# A nanobody against a winged helix-turn-helix protein

The target is a winged helix-turn-helix domain-containing protein from Nonomuraea ferruginea, possibly just one domain of it.

Target sequence: MIDYSSGVPVYRQVAAAIRDDITAGRYRPGAWLPSESQLSQMYEVGRDTVREALAHLRAEGRITTVRKRGSMVATEPTREPHHVPGGARVITRMPTPDERRDPAFRS

Starting nanobody, numbered sequentially along the chain: QVQLQESGGGLVQAGGSLRLSCKASGITLSKYDTTWYRQAPGKERELVALINPRGFTYTVDSVKGRFTISRDNVQNTVYLEMNNLKPEDTAVYYCNAYKYLSSIEYWGQGTQVTVSS

Predicted structure:
Amino acid sequence: MIDYSSGVPVYRQVAAAIRDDITAGRYRPGAWLPSESQLSQMYEVGRDTVREALAHLRAEGRITTVRKRGSMVATEPTREPHHVPGGARVITRMPTPDERRDPAFRS
Amino acid sequence: QVQLQESGGGLVQAGGSLRLSCKASGITLSKYDTTWYRQAPGKERELVALINPRGFTYTVDSVKGRFTISRDNVQNTVYLEMNNLKPEDTAVYYCNAYKYLSSIEYWGQGTQVTVSS
Repeated sequence: MIDYSSGVPVYRQVAAAIRDDITAGRYRPGAWLPSESQLSQMYEVGRDTVREALAHLRAEGRITTVRKRGSMVATEPTREPHHVPGGARVITRMPTPDERRDPAFRS
Repeated sequence: QVQLQESGGGLVQAGGSLRLSCKASGITLSKYDTTWYRQAPGKERELVALINPRGFTYTVDSVKGRFTISRDNVQNTVYLEMNNLKPEDTAVYYCNAYKYLSSIEYWGQGTQVTVSS
């Protein structure tokens, strides 16, 4: 439910709701999310708000966007899953969109 | 000036392998969705594989298990490793860099892949 009085930007609330659905298994890795227009309808928000929410989820590494096909829930990163005996998993987190240390990014 | 330069195309026998390269200048590919597209004569251009800034990949079903996309951030280059090539893979392959929301987009000029027999 979107709370317009909370002080949290609406796109952040939409992103959180979608993230919760991914975490709960409602959208599984490799599955496609509902379309932007379906998400706009589901949450009763504009298309630009949905697009900002999806951009936020992309930056978190939760989804991959394929133009004209939609957004797909990302699979587990293969870069470095740590094997931990006894069933616990440790995943090296992907850098956030706030990654400040890209030395090639001076242009 | 932003440039995407594809290389690595050519003529290969069915069952063979090629590795395509897309080297960028003027942008950092790890900040973009980098996508390989292909276009066969008389057909529409189609997406083949994508790698996003976080390193996650998507590959269409028709080439899954045969093609692999990867990125080398030091070389600022995205690769498409193509194995077990088939005549239907014959096409011009294009590199595309796209930045979500800002709609900034760059295209390479393409590289020809021809798979005989």

Nothing here was measured in a lab: every structure and every effect on binding is a computed prediction.

## The end of the target's helix

What happens if the starting nanobody, our first template, takes Gly26Ala/Arg54Gly?

Prediction: Computed binding goes down sharply, and the candidate has no reliable pose. Binder Gly26, in CDR1, had no steady contact, while Arg54, in CDR2, hydrogen-bonded to the backbone of target Ala59 and lay against Gly61. Losing that side chain may matter, but either mutation could be responsible.

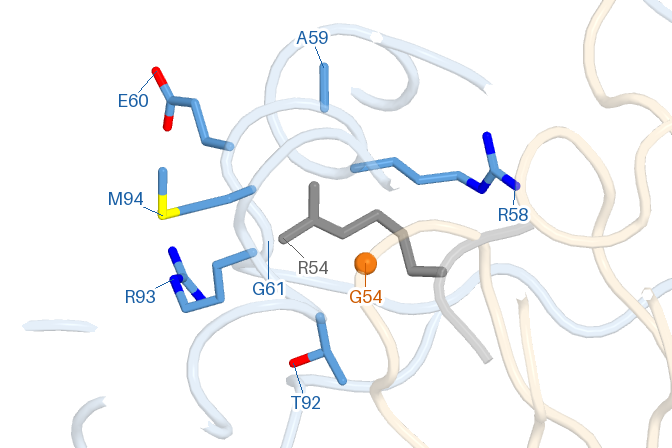
Arg54Gly near target Ala59 and Gly61, with the old side chain gray, the new one orange and target residues blue. These views use one predicted model apiece and draw its polar contacts as dashes; the text goes by what most predictions agree on, which may be fewer bonds.

And if CDR2 takes Arg54Leu/Gly55Arg?

Prediction: This candidate is predicted to bind more tightly and becomes the template. Leu54 gives up the hydrogen bond and only brushes target Arg58, Ala59 and Gly61, while binder position 55 has no steady contact before or after. The pose shifts: binder Asn96 gains a hydrogen bond to target Arg67, and CDR3 loses some helix packing. These contacts do not clearly explain the gain or assign it to either mutation.

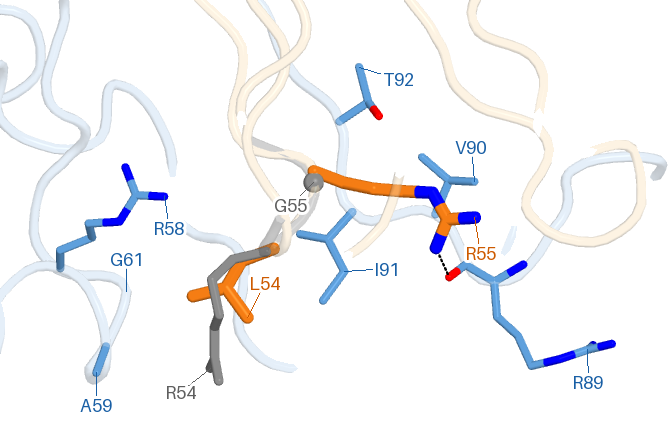
Arg54Leu/Gly55Arg near target Arg58, Ala59 and Gly61, with the old binder laid onto the new pose.

## The helix face around target Arg58

What does Asp33Phe do in CDR1?

Prediction: It makes a far poorer predicted binder, with no dependable pose. Binder Asp33 formed a salt bridge with target Arg58. Phenylalanine brings bulk and no charge, so the loss of that pairing is a likely cause.

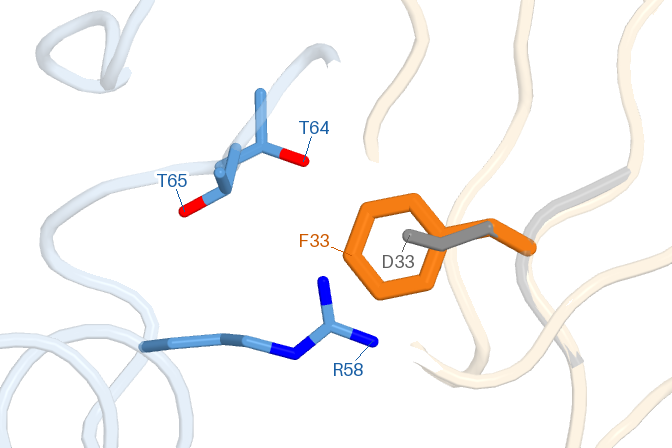
Asp33Phe, overlaid on the template's pose, beside target Arg58, Thr64 and Thr65.

How about Tyr100Pro in CDR3?

Prediction: Computed binding drops steeply, and no convincing complex forms. Binder Tyr100 rested against target Ala55 and Arg58 on the helix and Thr65 on the neighboring strand. Proline probably cannot cover that surface, and it also constrains the loop's backbone.

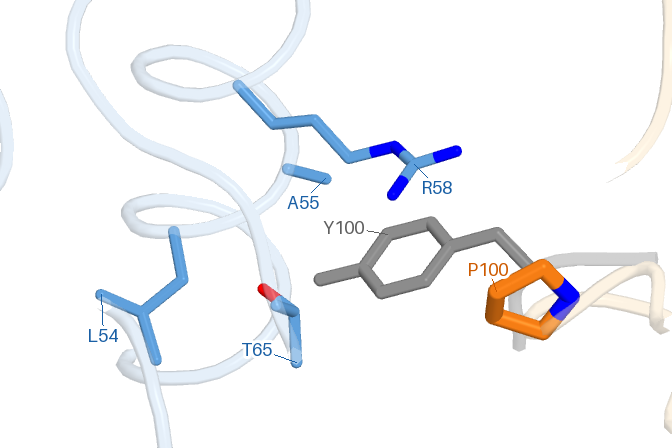
Tyr100Pro, overlaid on the template's pose, beside target Leu54, Ala55, Arg58 and Thr65.

What if both sites change, as Asp33Phe/Tyr100Phe?

Prediction: The pair is predicted to bind much more weakly, again without a reliable pose. The template's salt bridge to target Arg58 becomes impossible, though position 100 keeps a ring. Since Asp33Phe did comparable damage alone, we learn little about Phe100.

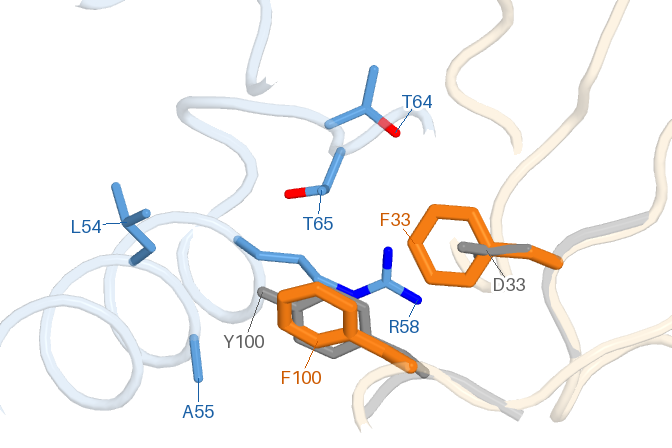
Asp33Phe/Tyr100Phe, overlaid on the template's pose, near target Ala55, Arg58 and Thr65.

Where does Arg55Gly/Tyr100Arg take us?

Prediction: To a much poorer predicted binder that cannot be placed with confidence. Binder Arg55 had no steady contact to lose. Arg100 replaces the ring that lay on target Ala55, Arg58 and Thr65 with a positive charge, which Arg58 may repel, although the two mutations cannot be separated.

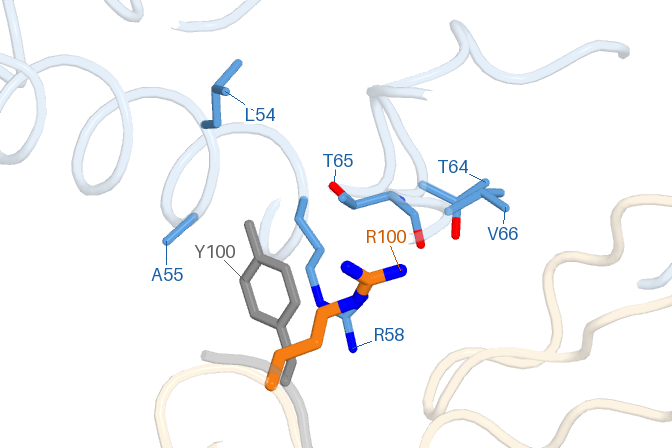
Tyr100Arg, overlaid on the template's pose, near target Ala55, Arg58 and Thr65.

## The strands and the adjoining helix

What follows from Phe56Met in CDR2?

Prediction: Computed binding goes up, and Met56 joins the template. Binder Phe56 touched target Gly61, Ala74 and Arg93; methionine keeps the first two and exchanges Arg93 for Ile63. A flexible hydrophobic chain may fit this largely nonpolar patch better than a rigid ring. The gain comes even though the pose shifts and binder Asn96 loses its hydrogen bond to target Arg67.

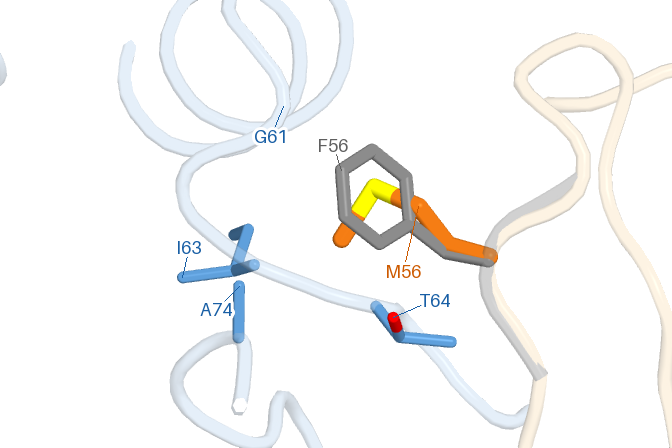
Phe56Met among target Gly61, Ile63, Thr64 and Ala74, with the old binder laid onto the new pose.

How does Tyr100Glu fare?

Prediction: It is predicted to bind far more weakly. Where the tyrosine covered target Ala55, Arg58 and Thr65, glutamate only grazes Arg58. In the shifted pose, binder Asn52 gains a hydrogen bond to target Thr64, but binder Asp33 loses its salt bridge. An opposite charge near Arg58 is apparently no substitute for the ring's packing.

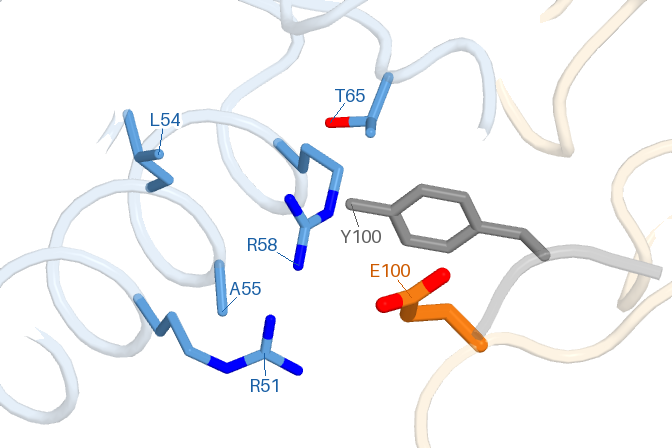
Tyr100Glu beside target Arg51, Leu54, Ala55, Arg58 and Thr65.

What do we get from Leu50Met/Tyr58Leu in CDR2?

Prediction: A far poorer predicted binder. Binder Leu50 only skimmed target Thr64 and Thr65, and Met50 adds just a light touch on Val66. Binder Tyr58 lay across target Trp32, Val66 and Met72, whereas Leu58 misses Val66. As the pose moves, binder Tyr100 gains a hydrogen bond to target Glu36, and binder Leu101 settles on target Arg51 and Ala55. The smaller footprint at position 58 may outweigh those additions, but Met50 could share the blame.

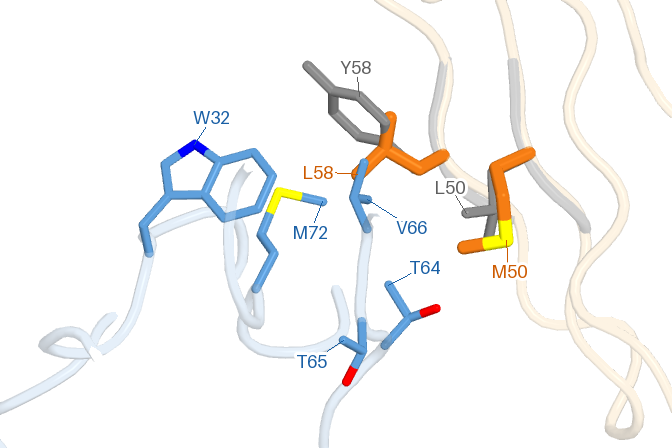
Leu50Met/Tyr58Leu near target Trp32, Thr64, Val66 and Met72, with the old binder laid onto the new pose.

## Target Arg58, Arg67 and their surroundings

What is the effect of Asp33Tyr/Tyr98Phe?

Prediction: Computed binding falls a long way, leaving no trustworthy pose. Tyr33 cannot form the salt bridge to target Arg58. Binder Tyr98, in CDR3, leaned on target Arg67, and phenylalanine retains its ring, so position 33 is the likelier cause.

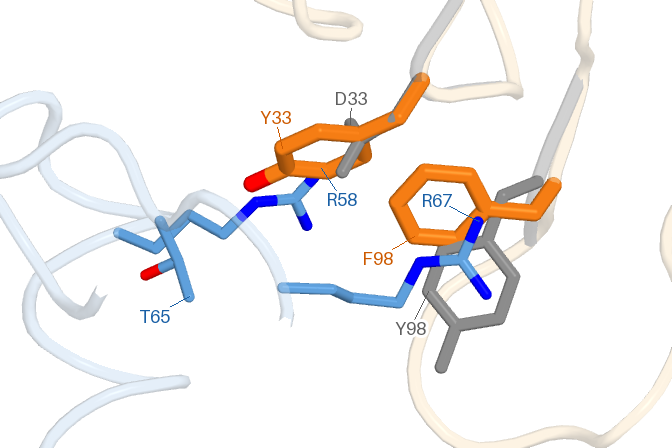
Asp33Tyr/Tyr98Phe, overlaid on the template's pose, near target Arg58, Thr65 and Arg67.

And Asp33Pro/Arg55Gly?

Prediction: This candidate is predicted to bind much more weakly and has no settled pose. Binder Arg55 made no steady contact, while Pro33 removes the charge paired with target Arg58 and may distort CDR1.

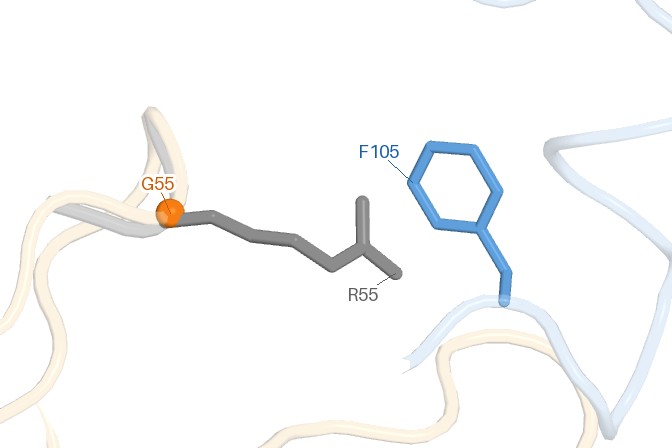
Arg55Gly, overlaid on the template's pose, with target Phe105.

What changes with Asp33Asn/Arg55Gly?

Prediction: It too is a far poorer predicted binder with no reliable pose. Asparagine is nearly aspartate's shape but neutral, which suggests that target Arg58 needs a charged partner. The accompanying loss of binder Arg55, though it lacked steady contacts, leaves that unproven.

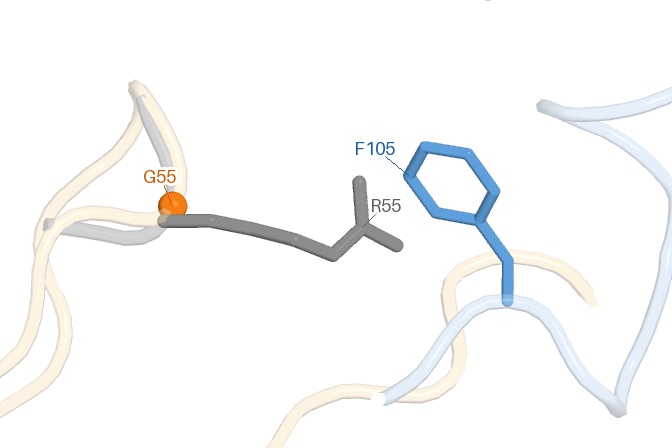
The Arg55Gly part of this candidate, overlaid on the template's pose, with target Phe105.

What does Asp33Glu do by itself?

Prediction: Computed binding goes down heavily, and the pose is again uncertain. Glutamate keeps the negative charge but is one methylene longer. The salt bridge to target Arg58 therefore seems to depend on geometry as well as charge.

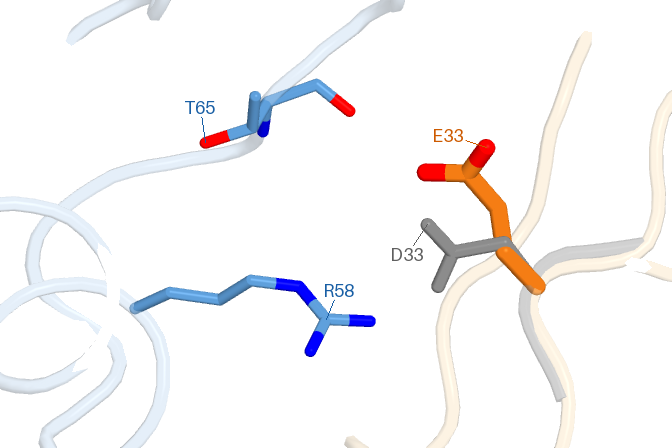
Asp33Glu, overlaid on the template's pose, beside target Arg58 and Thr65.

How does the template respond to Asn52Val/Tyr100Gln?

Prediction: The candidate is predicted to bind far more weakly, with no credible pose. Binder Asn52, in CDR2, made only glancing contact with target Arg58, and valine removes its hydrogen-bonding amide. Gln100 lacks the ring that covered target Ala55, Arg58 and Thr65. That fits the earlier losses at position 100, though Val52 may contribute.

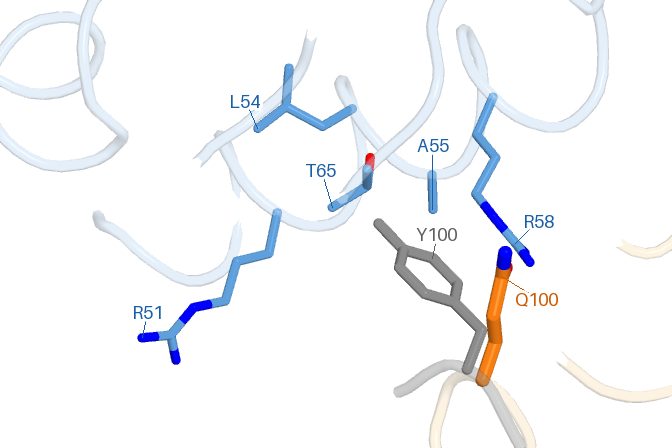
Tyr100Gln, overlaid on the template's pose, near target Ala55, Arg58 and Thr65.

## CDR2 and CDR3 across the interface

What comes of Arg55Tyr/Leu101Ile?

Prediction: Computed binding goes down. Tyr55 reaches target Met94, where arginine had no steady partner. Binder Leu101, in CDR3, lightly touched target Arg51 and Ala55, while Ile101 packs against Ala55 alone. The pose shifts, adding hydrogen bonds from binder Asn52 to target Thr64 and from binder Tyr100 to target Glu36. The contacts do not explain this loss, and new ones clearly need not bring a gain.

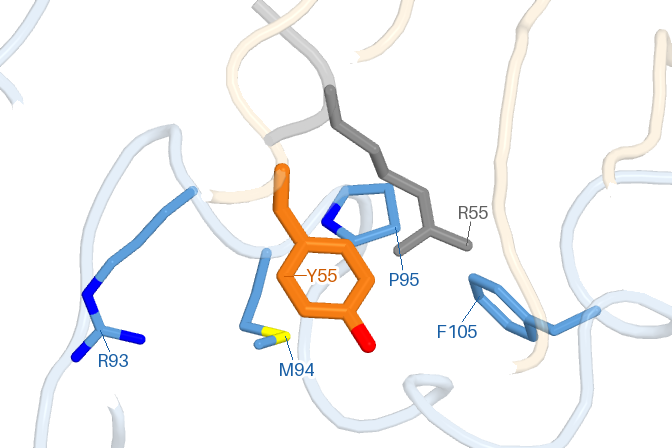
Arg55Tyr near target Arg93, Met94, Pro95 and Phe105.

What about Arg55Ser/Tyr58Val?

Prediction: This is a poorer predicted binder than the template. Ser55 picks up a faint contact with target Arg93. In the altered pose, Val58 keeps target Val66 and Met72 but trades Trp32 for Thr64. Like leucine, valine may be too small to span the patch that tyrosine covers, although neither was tried alone.

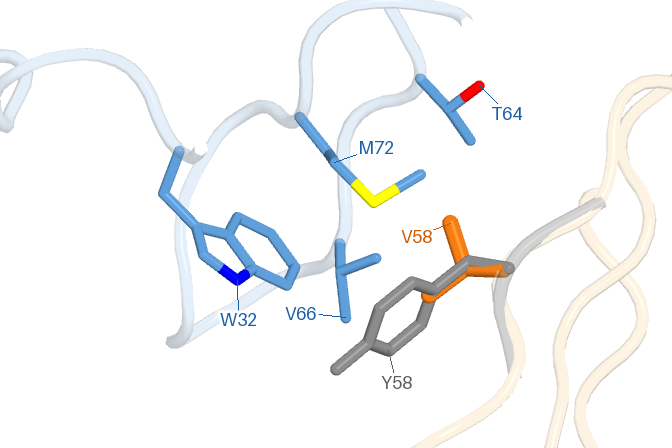
Tyr58Val near target Trp32, Thr64, Val66 and Met72, with the old binder laid onto the new pose.

What happens with Ile51Gln/Tyr100Phe?

Prediction: The candidate is predicted to bind more tightly and becomes the template. Binder position 51, in CDR2, has no steady contact as either residue. Phe100 keeps target Ala55, Arg58 and Thr65 and adds Arg51 and Leu54. With the shift in pose, binder Leu101 packs against target Arg51 and Ala55, and binder Asn52 hydrogen-bonds to target Thr64. A ring without the hydroxyl may sit more snugly on the helix, but Gln51 could also help by reshaping CDR2.

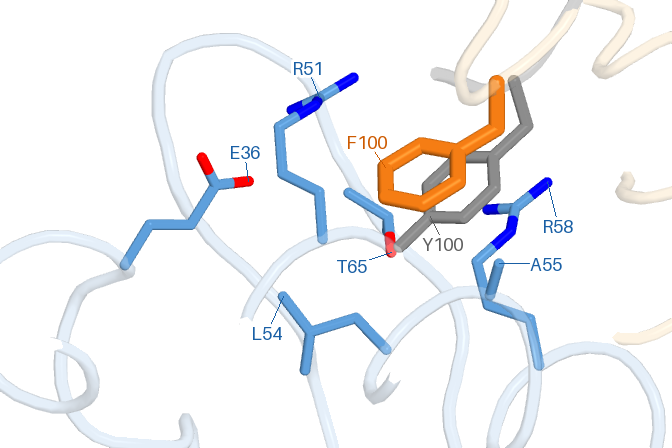
Tyr100Phe among target Arg51, Leu54, Ala55, Arg58 and Thr65, with the old binder laid onto the new pose.

## What this target wants from a binder

That last candidate is the best overall, carrying Ile51Gln/Arg54Leu/Gly55Arg/Phe56Met/Tyr100Phe. It is a far better predicted binder than the starting nanobody, though its modelled interface is only moderately confident.

Final sequence: QVQLQESGGGLVQAGGSLRLSCKASGITLSKYDTTWYRQAPGKERELVALQNPLRMTYTVDSVKGRFTISRDNVQNTVYLEMNNLKPEDTAVYYCNAYKFLSSIEYWGQGTQVTVSS

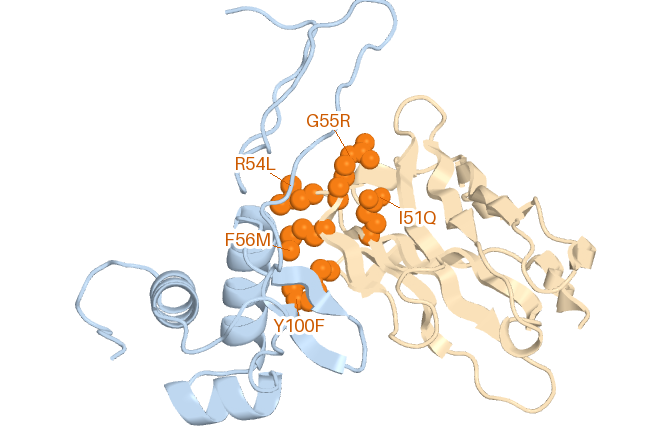
The final complex, with the target pale blue, the binder pale orange and side chains that differ from the start as orange spheres.

The predictions favor a short acidic side chain, binder Asp33, paired with target Arg58. Beside it they favor an aromatic ring at binder position 100, lying on the helix and target Thr65, with Leu101 extending the coverage to target Arg51, Glu52 and Ala55.

In CDR2 they favor flexible, hydrophobic Met56 against target Gly61, Ile63, Thr64 and Ala74, the only gain traced to a single mutation. Binder Tyr58 also appears worth keeping: it covers target Trp32, Val66 and Met72 and, in the final model, hydrogen-bonds to Arg69.

Other contacts complete the interface, with less evidence for their individual worth. Binder Asn52 hydrogen-bonds to target Thr64, and binder Leu54 rests on target Ala59. Target Arg67 receives packing from binder Tyr98 and a salt bridge from binder Glu105, which was never varied.

The predictions argue against replacing Asp33, even with glutamate, and against proline, charged or amide side chains at position 100. More tentatively, they disfavor smaller aliphatic residues at position 58.